# Designing a minibinder for PHLOEM PROTEIN 2-LIKE A9-like

The target is the PHLOEM PROTEIN 2-LIKE A9-like protein from Populus.

Target sequence: MSTSSEKSSKGAPEGSQPPPPKGAGSGSPDVRNARKEKPGEPKKDEKGSSEGTGGRRVFKPKELKICWQEENQFWSIPKEDGRPVELLEVCWLDVSGEMPVTKGKAYEVSFMLSMNTKDSFGWEVPVTVMARIGKKGKYERKEIDLSKLSEEVKEFPPDKCRIEFKSDENTKNDEETLYFGLYEVWTNKWKGGLRIHGAIVQEIPAGINDPPPN

Starting binder sequence: PPRRRRRDRERAAELIQEFMDAARQVMNAEIEGDEEGVEEALERLVALGEELEEIDPAYRPYSDIIESRAERFR

Predicted complex (target, then binder):
Amino acid sequence: MSTSSEKSSKGAPEGSQPPPPKGAGSGSPDVRNARKEKPGEPKKDEKGSSEGTGGRRVFKPKELKICWQEENQFWSIPKEDGRPVELLEVCWLDVSGEMPVTKGKAYEVSFMLSMNTKDSFGWEVPVTVMARIGKKGKYERKEIDLSKLSEEVKEFPPDKCRIEFKSDENTKNDEETLYFGLYEVWTNKWKGGLRIHGAIVQEIPAGINDPPPN
Amino acid sequence: PPRRRRRDRERAAELIQEFMDAARQVMNAEIEGDEEGVEEALERLVALGEELEEIDPAYRPYSDIIESRAERFR
């Protein structure tokens, strides 16, 4: 009586099918009706105080944009700020954030991650942390290996994703936006068990010549 | 009549394939700095998402991918 209950590949063979919509219309009604509109960006006017835009910014999971986050079959989102979000399963891993940045400085991006090792799967493929400054900026990319991640929270990439806001003479704007994210969108692999505790953007003086990232 | 719903599901499966291909094209074009490619792929992505929602509102969660990609190119 062997039931075929261990089908590990949930995606189609071609790797283009996303997680199925698991009755998003059959659960509770949605909370928002915006189709492709985002109701006001909550964090773009956060420079009211002369705060640490020159320092370290920690993003809680609720300050990140997480594709599929409203779908309880894909993400477990705790209500309390002190707990991580947990990926239950997706093919399209897409977690991002943004913040204002100042010309002439550099930034290091990392994510605080751990793994639910009892229920993890799909991490044999590399995952990418990448960032850019400005919508036309060049991405800086770092591949990370989550296959050995334990229950212990660690920052990824360990050598950080570093990007510099160059002081171009042609830019009339001293303000720009750093866009950053954690992505695995290129394979058709279902993956799950990842916990995201947050992200960190650390400002550093431009032109630091410490050892290259590992 | 269930015939219309079965045909809609088959079409939705084809559209989902095209949608995910377009979403990957946006990401890859962004990485390559190909602004024209991003605009073209985003236009496809939006159109495909609208077709999916027109078939069945249960496909609305695919708009999360559209919003994630489009915010960077508004």

Nothing here was measured; all structures and binding effects are computational predictions.

## Candidate 1

Q: In the binder's first helix, I16 rests on target P18, and M20 on target Q17 and W92. What do the substitutions I16S and M20L do?

A: Predicted binding is weaker, so the starting design remains the parent sequence, the best so far. The binder shifts, its S16 only grazes the target, and L20 keeps W92 but loses Q17. Reduced nonpolar contact may be responsible.

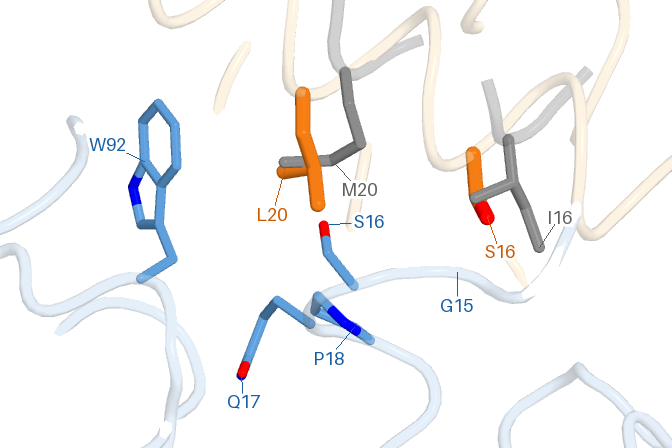
Binder I16S and M20L near target Q17, P18 and W92, with old side chains gray, new ones orange and target residues blue. In every panel, a dashed line is a polar contact in that particular model; the description keeps to bonds found in a majority of the models.

## Candidate 2

Q: Binder I31 packs against target M130, Y139 and R141, while A58 in helix 3 brushes target P21, A24 and G25. How does I31W with A58L fare?

A: Predicted binding is much weaker, and the pair is discarded. The binder cannot be placed reliably. Either larger side chain might crowd its site.

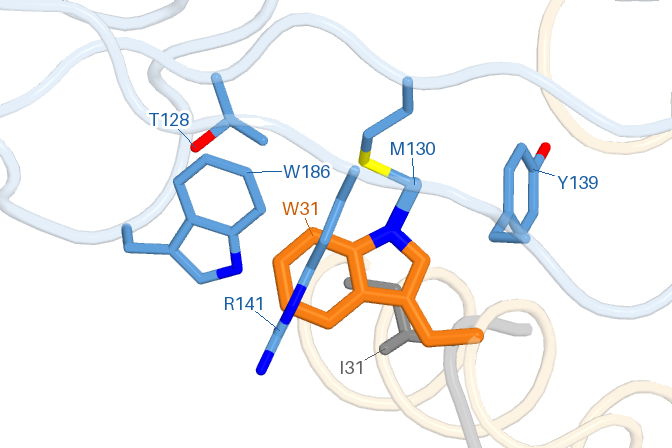
Binder I31W with target M130, Y139 and R141.

## Candidate 3

Q: Binder M27 lies against target M130, Y183, V185 and W186, and P61 against target W68 and E71. Binder E50 has no lasting contact. What follows from M27A, E50Q and P61V?

A: The set is dropped, with much weaker predicted binding. The binding geometry is uncertain, but removing methionine's long side chain from a hydrophobic patch is a plausible cause.

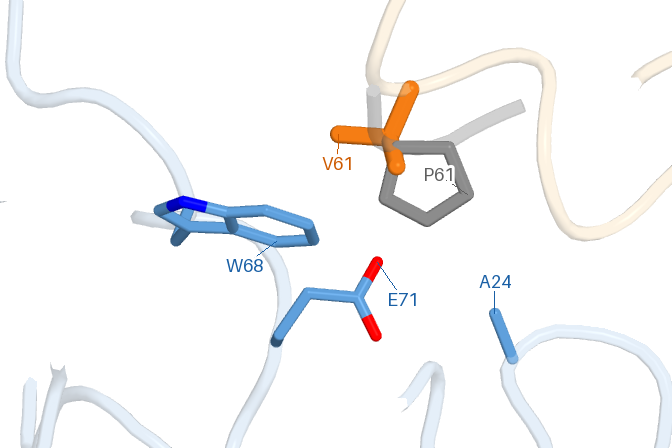
Binder P61V laid onto the earlier pose, beside target A24, W68 and E71.

## Candidate 4

Q: Binder R24 hydrogen-bonds to the backbone of target V185 and leans on W186. Binder Y59 skims target P21, and D21 has no regular partner. What about D21T, R24Q and Y59D?

A: Predicted binding becomes much weaker, and the parent sequence stays. Q24 bonds to target V185 and N188 but no longer packs on W186. As the binder shifts, P61 leaves target W68 and I65 leaves W92. Lost tryptophan packing may outweigh the new bond.

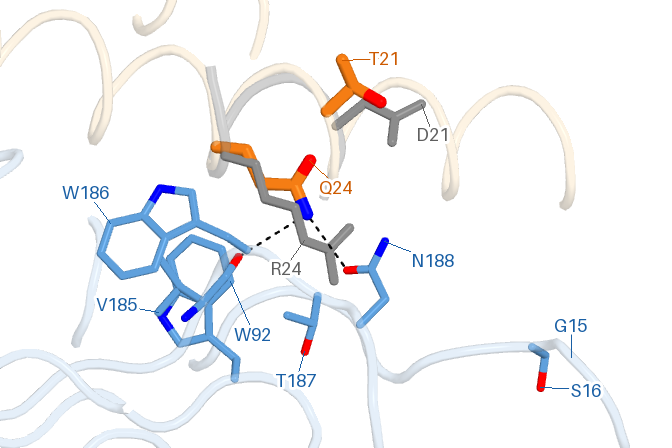
Binder R24Q and D21T with target V185, W186 and N188.

## Candidate 5

Q: Binder E35, in helix 2, rests against target K136, and Y59 lightly touches target P21. How do E35Y and Y59W affect binding?

A: It is predicted to be weaker, so neither is kept. Y35 adds a hydrogen bond to the target K136 backbone, while W59 only brushes target P18 and P19. Losing a negative charge near lysine could matter, though the contacts give no clear explanation.

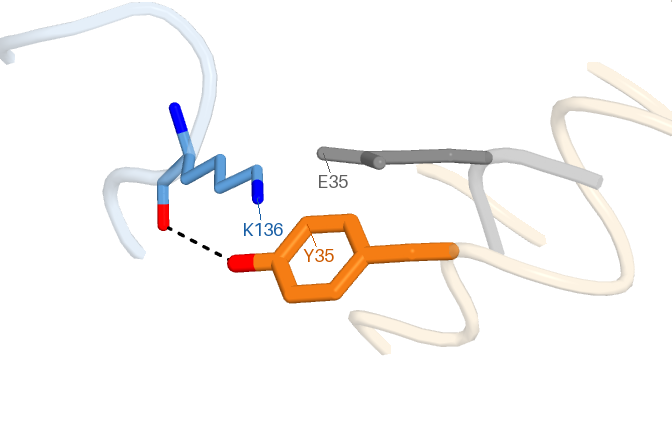
Binder E35Y beside target K136.

## Candidate 6

Q: In helix 3, binder R72 hydrogen-bonds to target Y183, F73 grazes target R132 and K135, and R60 has no stable contact. What do R60E, R72Y and F73L do?

A: Predicted binding is essentially unchanged, and the parent sequence is retained. Y72 keeps the bond to target Y183, packs against S96, R132 and Y179, and bonds to R132 through its backbone. The extra contacts bring no evident net gain.

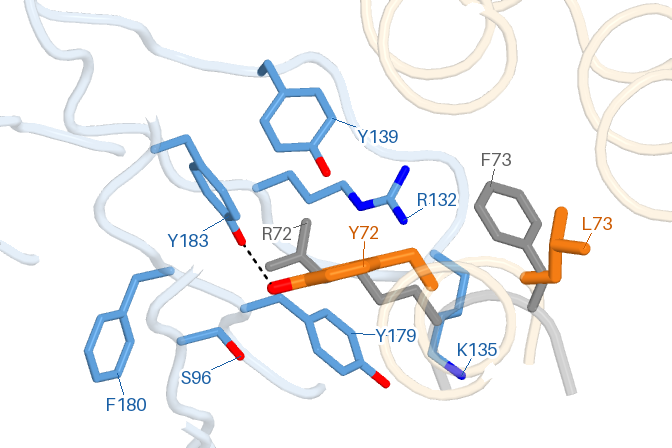
Binder R72Y and F73L among target S96, R132, K135, Y179 and Y183.

## Candidate 7

Q: Binder Y62 packs against target P21 and W68, and I65 against target W68 and W92. What happens with Y62F and I65W?

A: The pair gives weaker predicted binding and is set aside. In a shifted pose, F62 loses steady contact and W65 retains only target W92. Isoleucine may fit between the tryptophans better than a bulky ring.

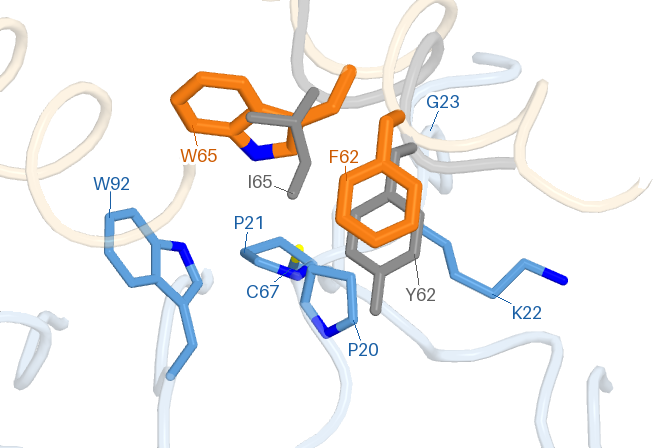
Binder Y62F and I65W near target P21 and W92, with the old binder laid onto the new pose.

## Candidate 8

Q: Binder A58 brushes the target loop around P21, I65 contacts target W68 and W92, and E71 forms a salt bridge with target K65. How do A58E, I65L and E71A fare?

A: Predicted binding is weaker, leaving the parent sequence in place. E58 merely grazes target K22, L65 grazes target C67, and A71 loses the bridge. Leucine matches isoleucine in size, so its lost packing may reflect shape.

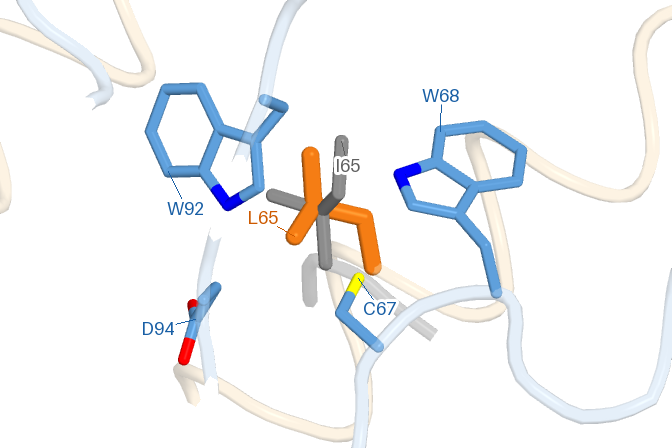
Binder I65L with target C67, W68 and W92.

## Candidate 9

Q: Binder G33, in a loop, makes no lasting contact, while D64 in helix 3 hydrogen-bonds to the backbone of target W68. What do G33Q and D64Q do?

A: Predicted binding is stronger, and both enter the parent sequence. Q33 bonds to the target K136 backbone and lies against K138. Q64 keeps the W68 bond, packs on that residue, and adds bonds to target E71 and the Q69 backbone. Glutamine's reach and neutral amide probably help, though the two contributions cannot be separated.

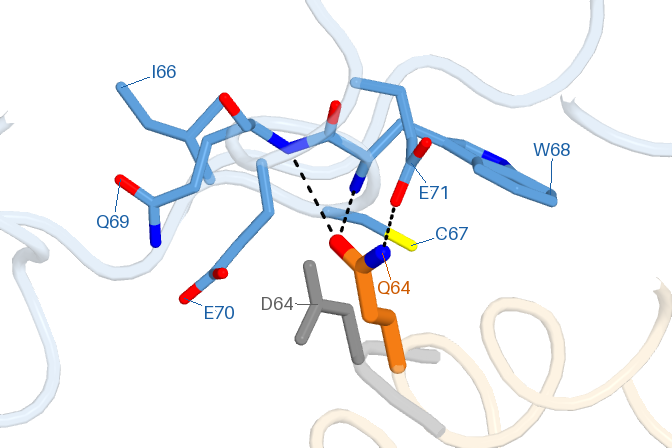
Binder D64Q with target W68, Q69 and E71.

## Candidate 10

Q: Binder R72 now bonds to target S96 and Y183 and packs against Y179 and the like-charged R132. E53, in helix 2, has no steady partner. What follows from E53L and R72A?

A: Both are carried forward, with stronger predicted binding. A72 bonds to target R132 through its backbone, and L53 stays off the interface. Binder R24 gains packing on target V185, and binder E71 a backbone bond to target K135. Relieving repulsion may help, although R72Y also removed the charge without a net gain; small size or E53L could matter too.

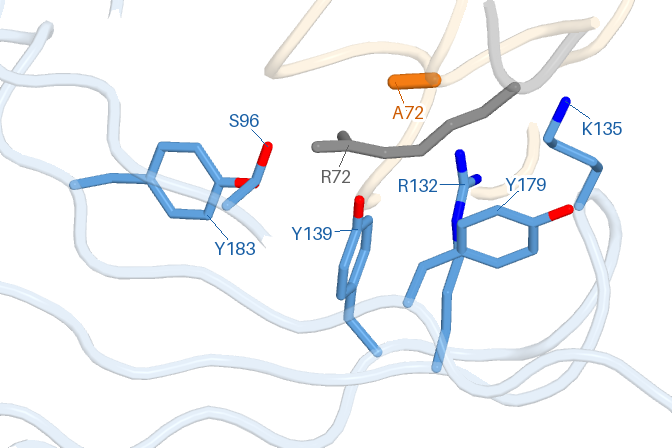
Binder R72A near target S96, R132, Y179 and Y183.

## Candidate 11

Q: Binder Q64 bonds to target W68, Q69 and E71, R69 forms a salt bridge with target D94, and P2 has no regular contact. What about P2S, Q64E and R69L?

A: Weaker predicted binding keeps these out of the parent sequence. E64 retains target W68 but places a negative charge near target E71. L69 trades the bridge for packing on target W92. Both charge changes probably suit this acidic area poorly.

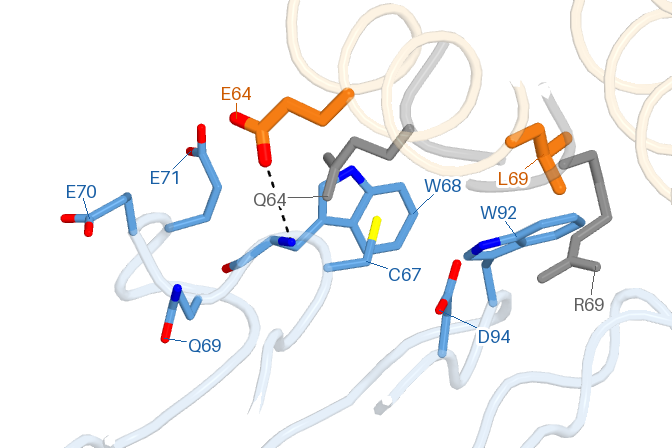
Binder Q64E and R69L with target W68, E71, W92 and D94.

## Candidate 12

Q: Binder A23 sits against target W92, and A58 just reaches target P21. How do A23S and A58R affect binding?

A: It is predicted to be much weaker, and both are dropped. S23 still meets target W92 and R58 packs on target P20, but binder Y62 loses target Q17 and R24 loses packing on V185. A hydroxyl may suit the tryptophan face poorly, or arginine may disturb the proline-rich loop.

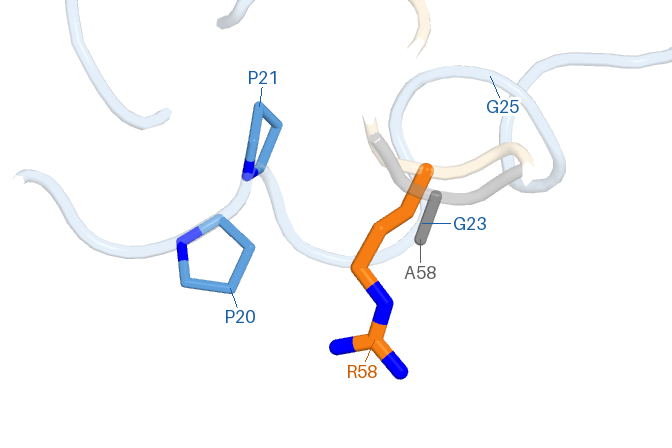
Binder A58R beside target P20, P21, G23 and G25.

## Candidate 13

Q: Binder I16 now rests on target S16, and R69 pairs with target D94. What do I16V and R69E do?

A: Predicted binding turns much weaker, so the parent sequence stands. The binder shifts: V16 meets target P18, E69 pairs with target R35 and K135, and P61 leaves target W68 and E71. Reversing the charge that faced D94 may drive the displacement.

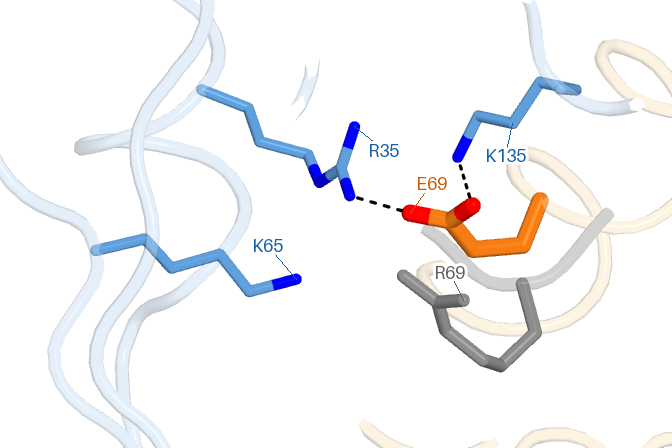
Binder R69E with target R35, K65 and K135, the old binder laid onto the new pose.

## Candidate 14

Q: Binder Y62 bonds to the target Q17 backbone and packs against Q17 and W68. A72 bonds through its backbone to target R132. How does Y62F with A72H fare?

A: With weaker predicted binding, it is not adopted. H72 preserves the backbone bond, but F62 keeps only target W68. The missing tyrosine hydroxyl is a likely contributor, although histidine's bulk may also count.

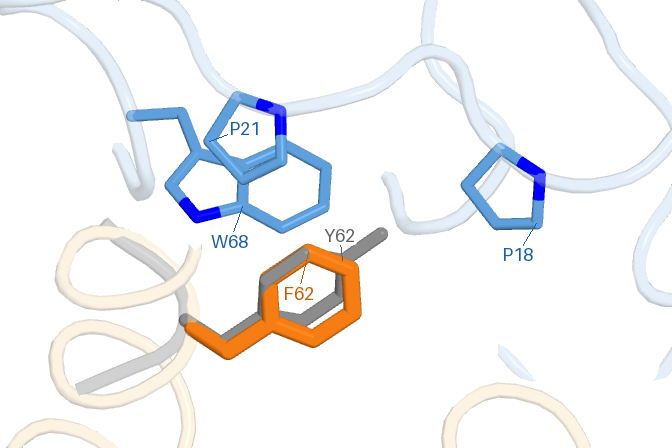
Binder Y62F near target P18, P21 and W68, with the old binder laid onto the new pose.

## Candidate 15

Q: Binder S68 hydrogen-bonds to target D94. Binder E71 pairs with target K65 and makes a backbone bond to K135, while S63 has no lasting contact. What follows from S63E, S68R and E71D?

A: Predicted binding is stronger, and all three join the parent sequence. R68 forms a salt bridge with target D94, bonds to S96 and the K65 and D94 backbones, and packs against K65 and C67. D71 keeps only the K135 bond, and E63 stays off the interface. Arginine's network plausibly outweighs the losses, which include binder Q64's bond to target E71.

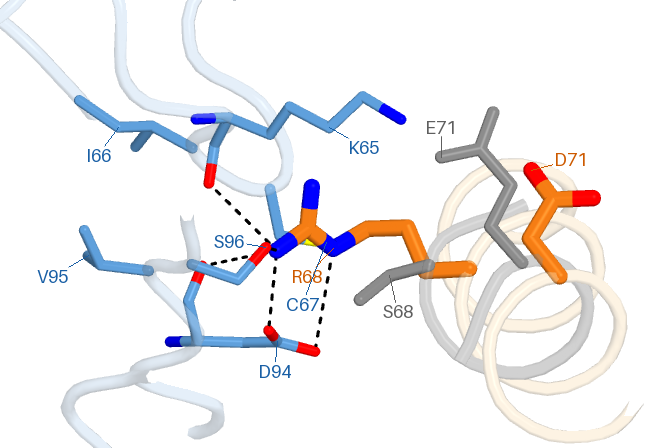
Binder S68R and E71D with target K65, C67, D94 and S96.

## Candidate 16

Q: Binder Y62 now bonds to the backbone of target P18, and D71 uses its own backbone to bond to target K135. What about Y62D and D71Q?

A: The pair is discarded because predicted binding is much weaker. Neither new residue holds a contact, and in the shifted pose binder Y59 and P61 leave target P20 and P21. Aspartate is probably too short to replace tyrosine along this loop.

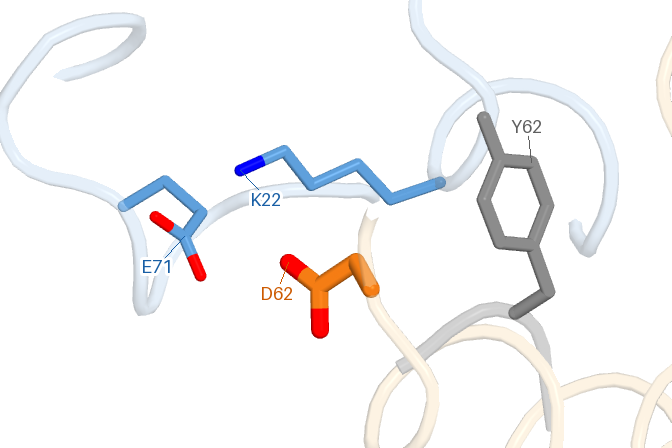
Binder Y62D with target K22 and E71, the old binder laid onto the new pose.

## Candidate 17

Q: Binder I31 contacts target M130, Y139 and R141, and Y59 now lies against target P20. What do I31V and Y59I do?

A: Predicted binding is much weaker, and neither is retained. V31 no longer reaches target Y139, I59 loses steady contact, and binder P61 leaves target P21. Together with the I31W candidate, this suggests a closely fitted site at position 31, though neither substitution was tested alone.

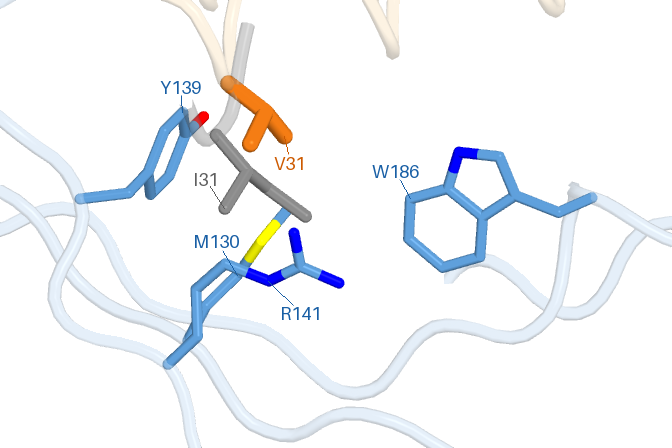
Binder I31V with target M130, Y139 and R141.

## Candidate 18

Q: Binder Q33 contacts target K136 and K138, and R68 engages target K65, C67, D94 and S96. What happens on restoring the starting residues with Q33G and R68S?

A: Predicted binding is weaker, so Q33 and R68 stay. G33 has no steady contact and S68 keeps only a hydrogen bond to target D94, although binder D71 gains a salt bridge with target K65. At least one of the two longer side chains appears to help.

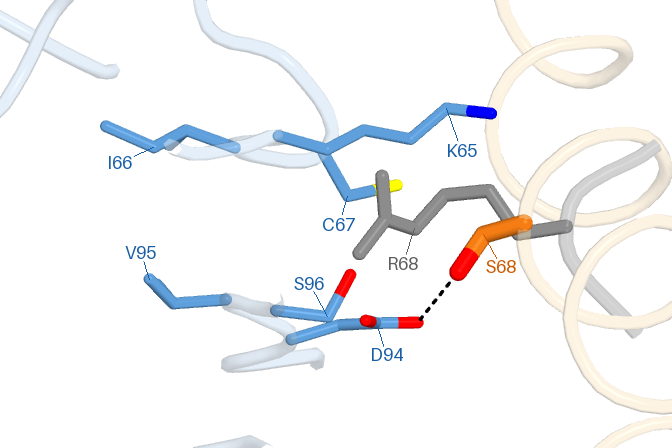
Binder R68S with target K65, C67, D94 and S96.

## The resulting design

Candidate 15 is the best overall, carrying G33Q, E53L, S63E, D64Q, S68R, E71D and R72A. Its predicted binding is much stronger than the starting design's, and its interface is modelled with confidence.

Final binder sequence: PPRRRRRDRERAAELIQEFMDAARQVMNAEIEQDEEGVEEALERLVALGEELLEIDPAYRPYEQIIERRADAFR

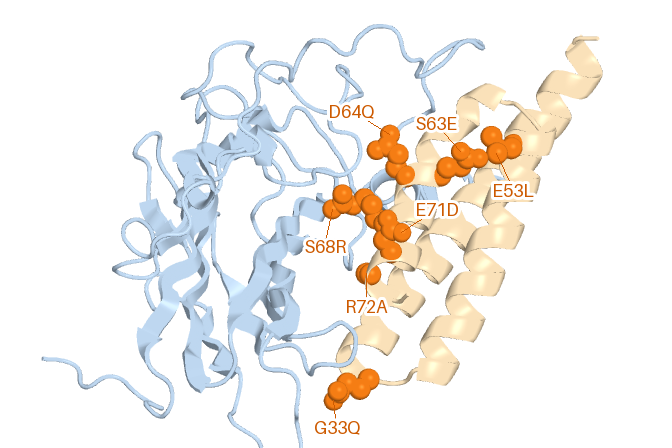
The final complex, with the target pale blue, the binder pale orange and side chains that differ from the start as orange spheres.

## What the target wants

The predictions favor nonpolar packing from binder helices 1 and 3: M20, A23, M27 and I65 around target W92, M27 also against Y183, V185 and W186, and I31 against M130, Y139 and R141. Binder P61 and I65 cover target W68, while R24 and N28 hydrogen-bond to target W186. Tyrosines at binder positions 59 and 62 suit the target's proline-rich loop.

Among polar contacts, they favor arginines at binder positions 68 and 69 facing target D94, and glutamines at 33 and 64 reaching the backbones of target K136 and W68. Alanine suffices at binder position 72, whose backbone supplies the bond to target R132.

They disfavor resizing binder I31, reshaping I65, shortening M27, enlarging A58, replacing either tyrosine, and placing negative charge at 64 or 69. Because substitutions always came in groups, each of these preferences remains an inference.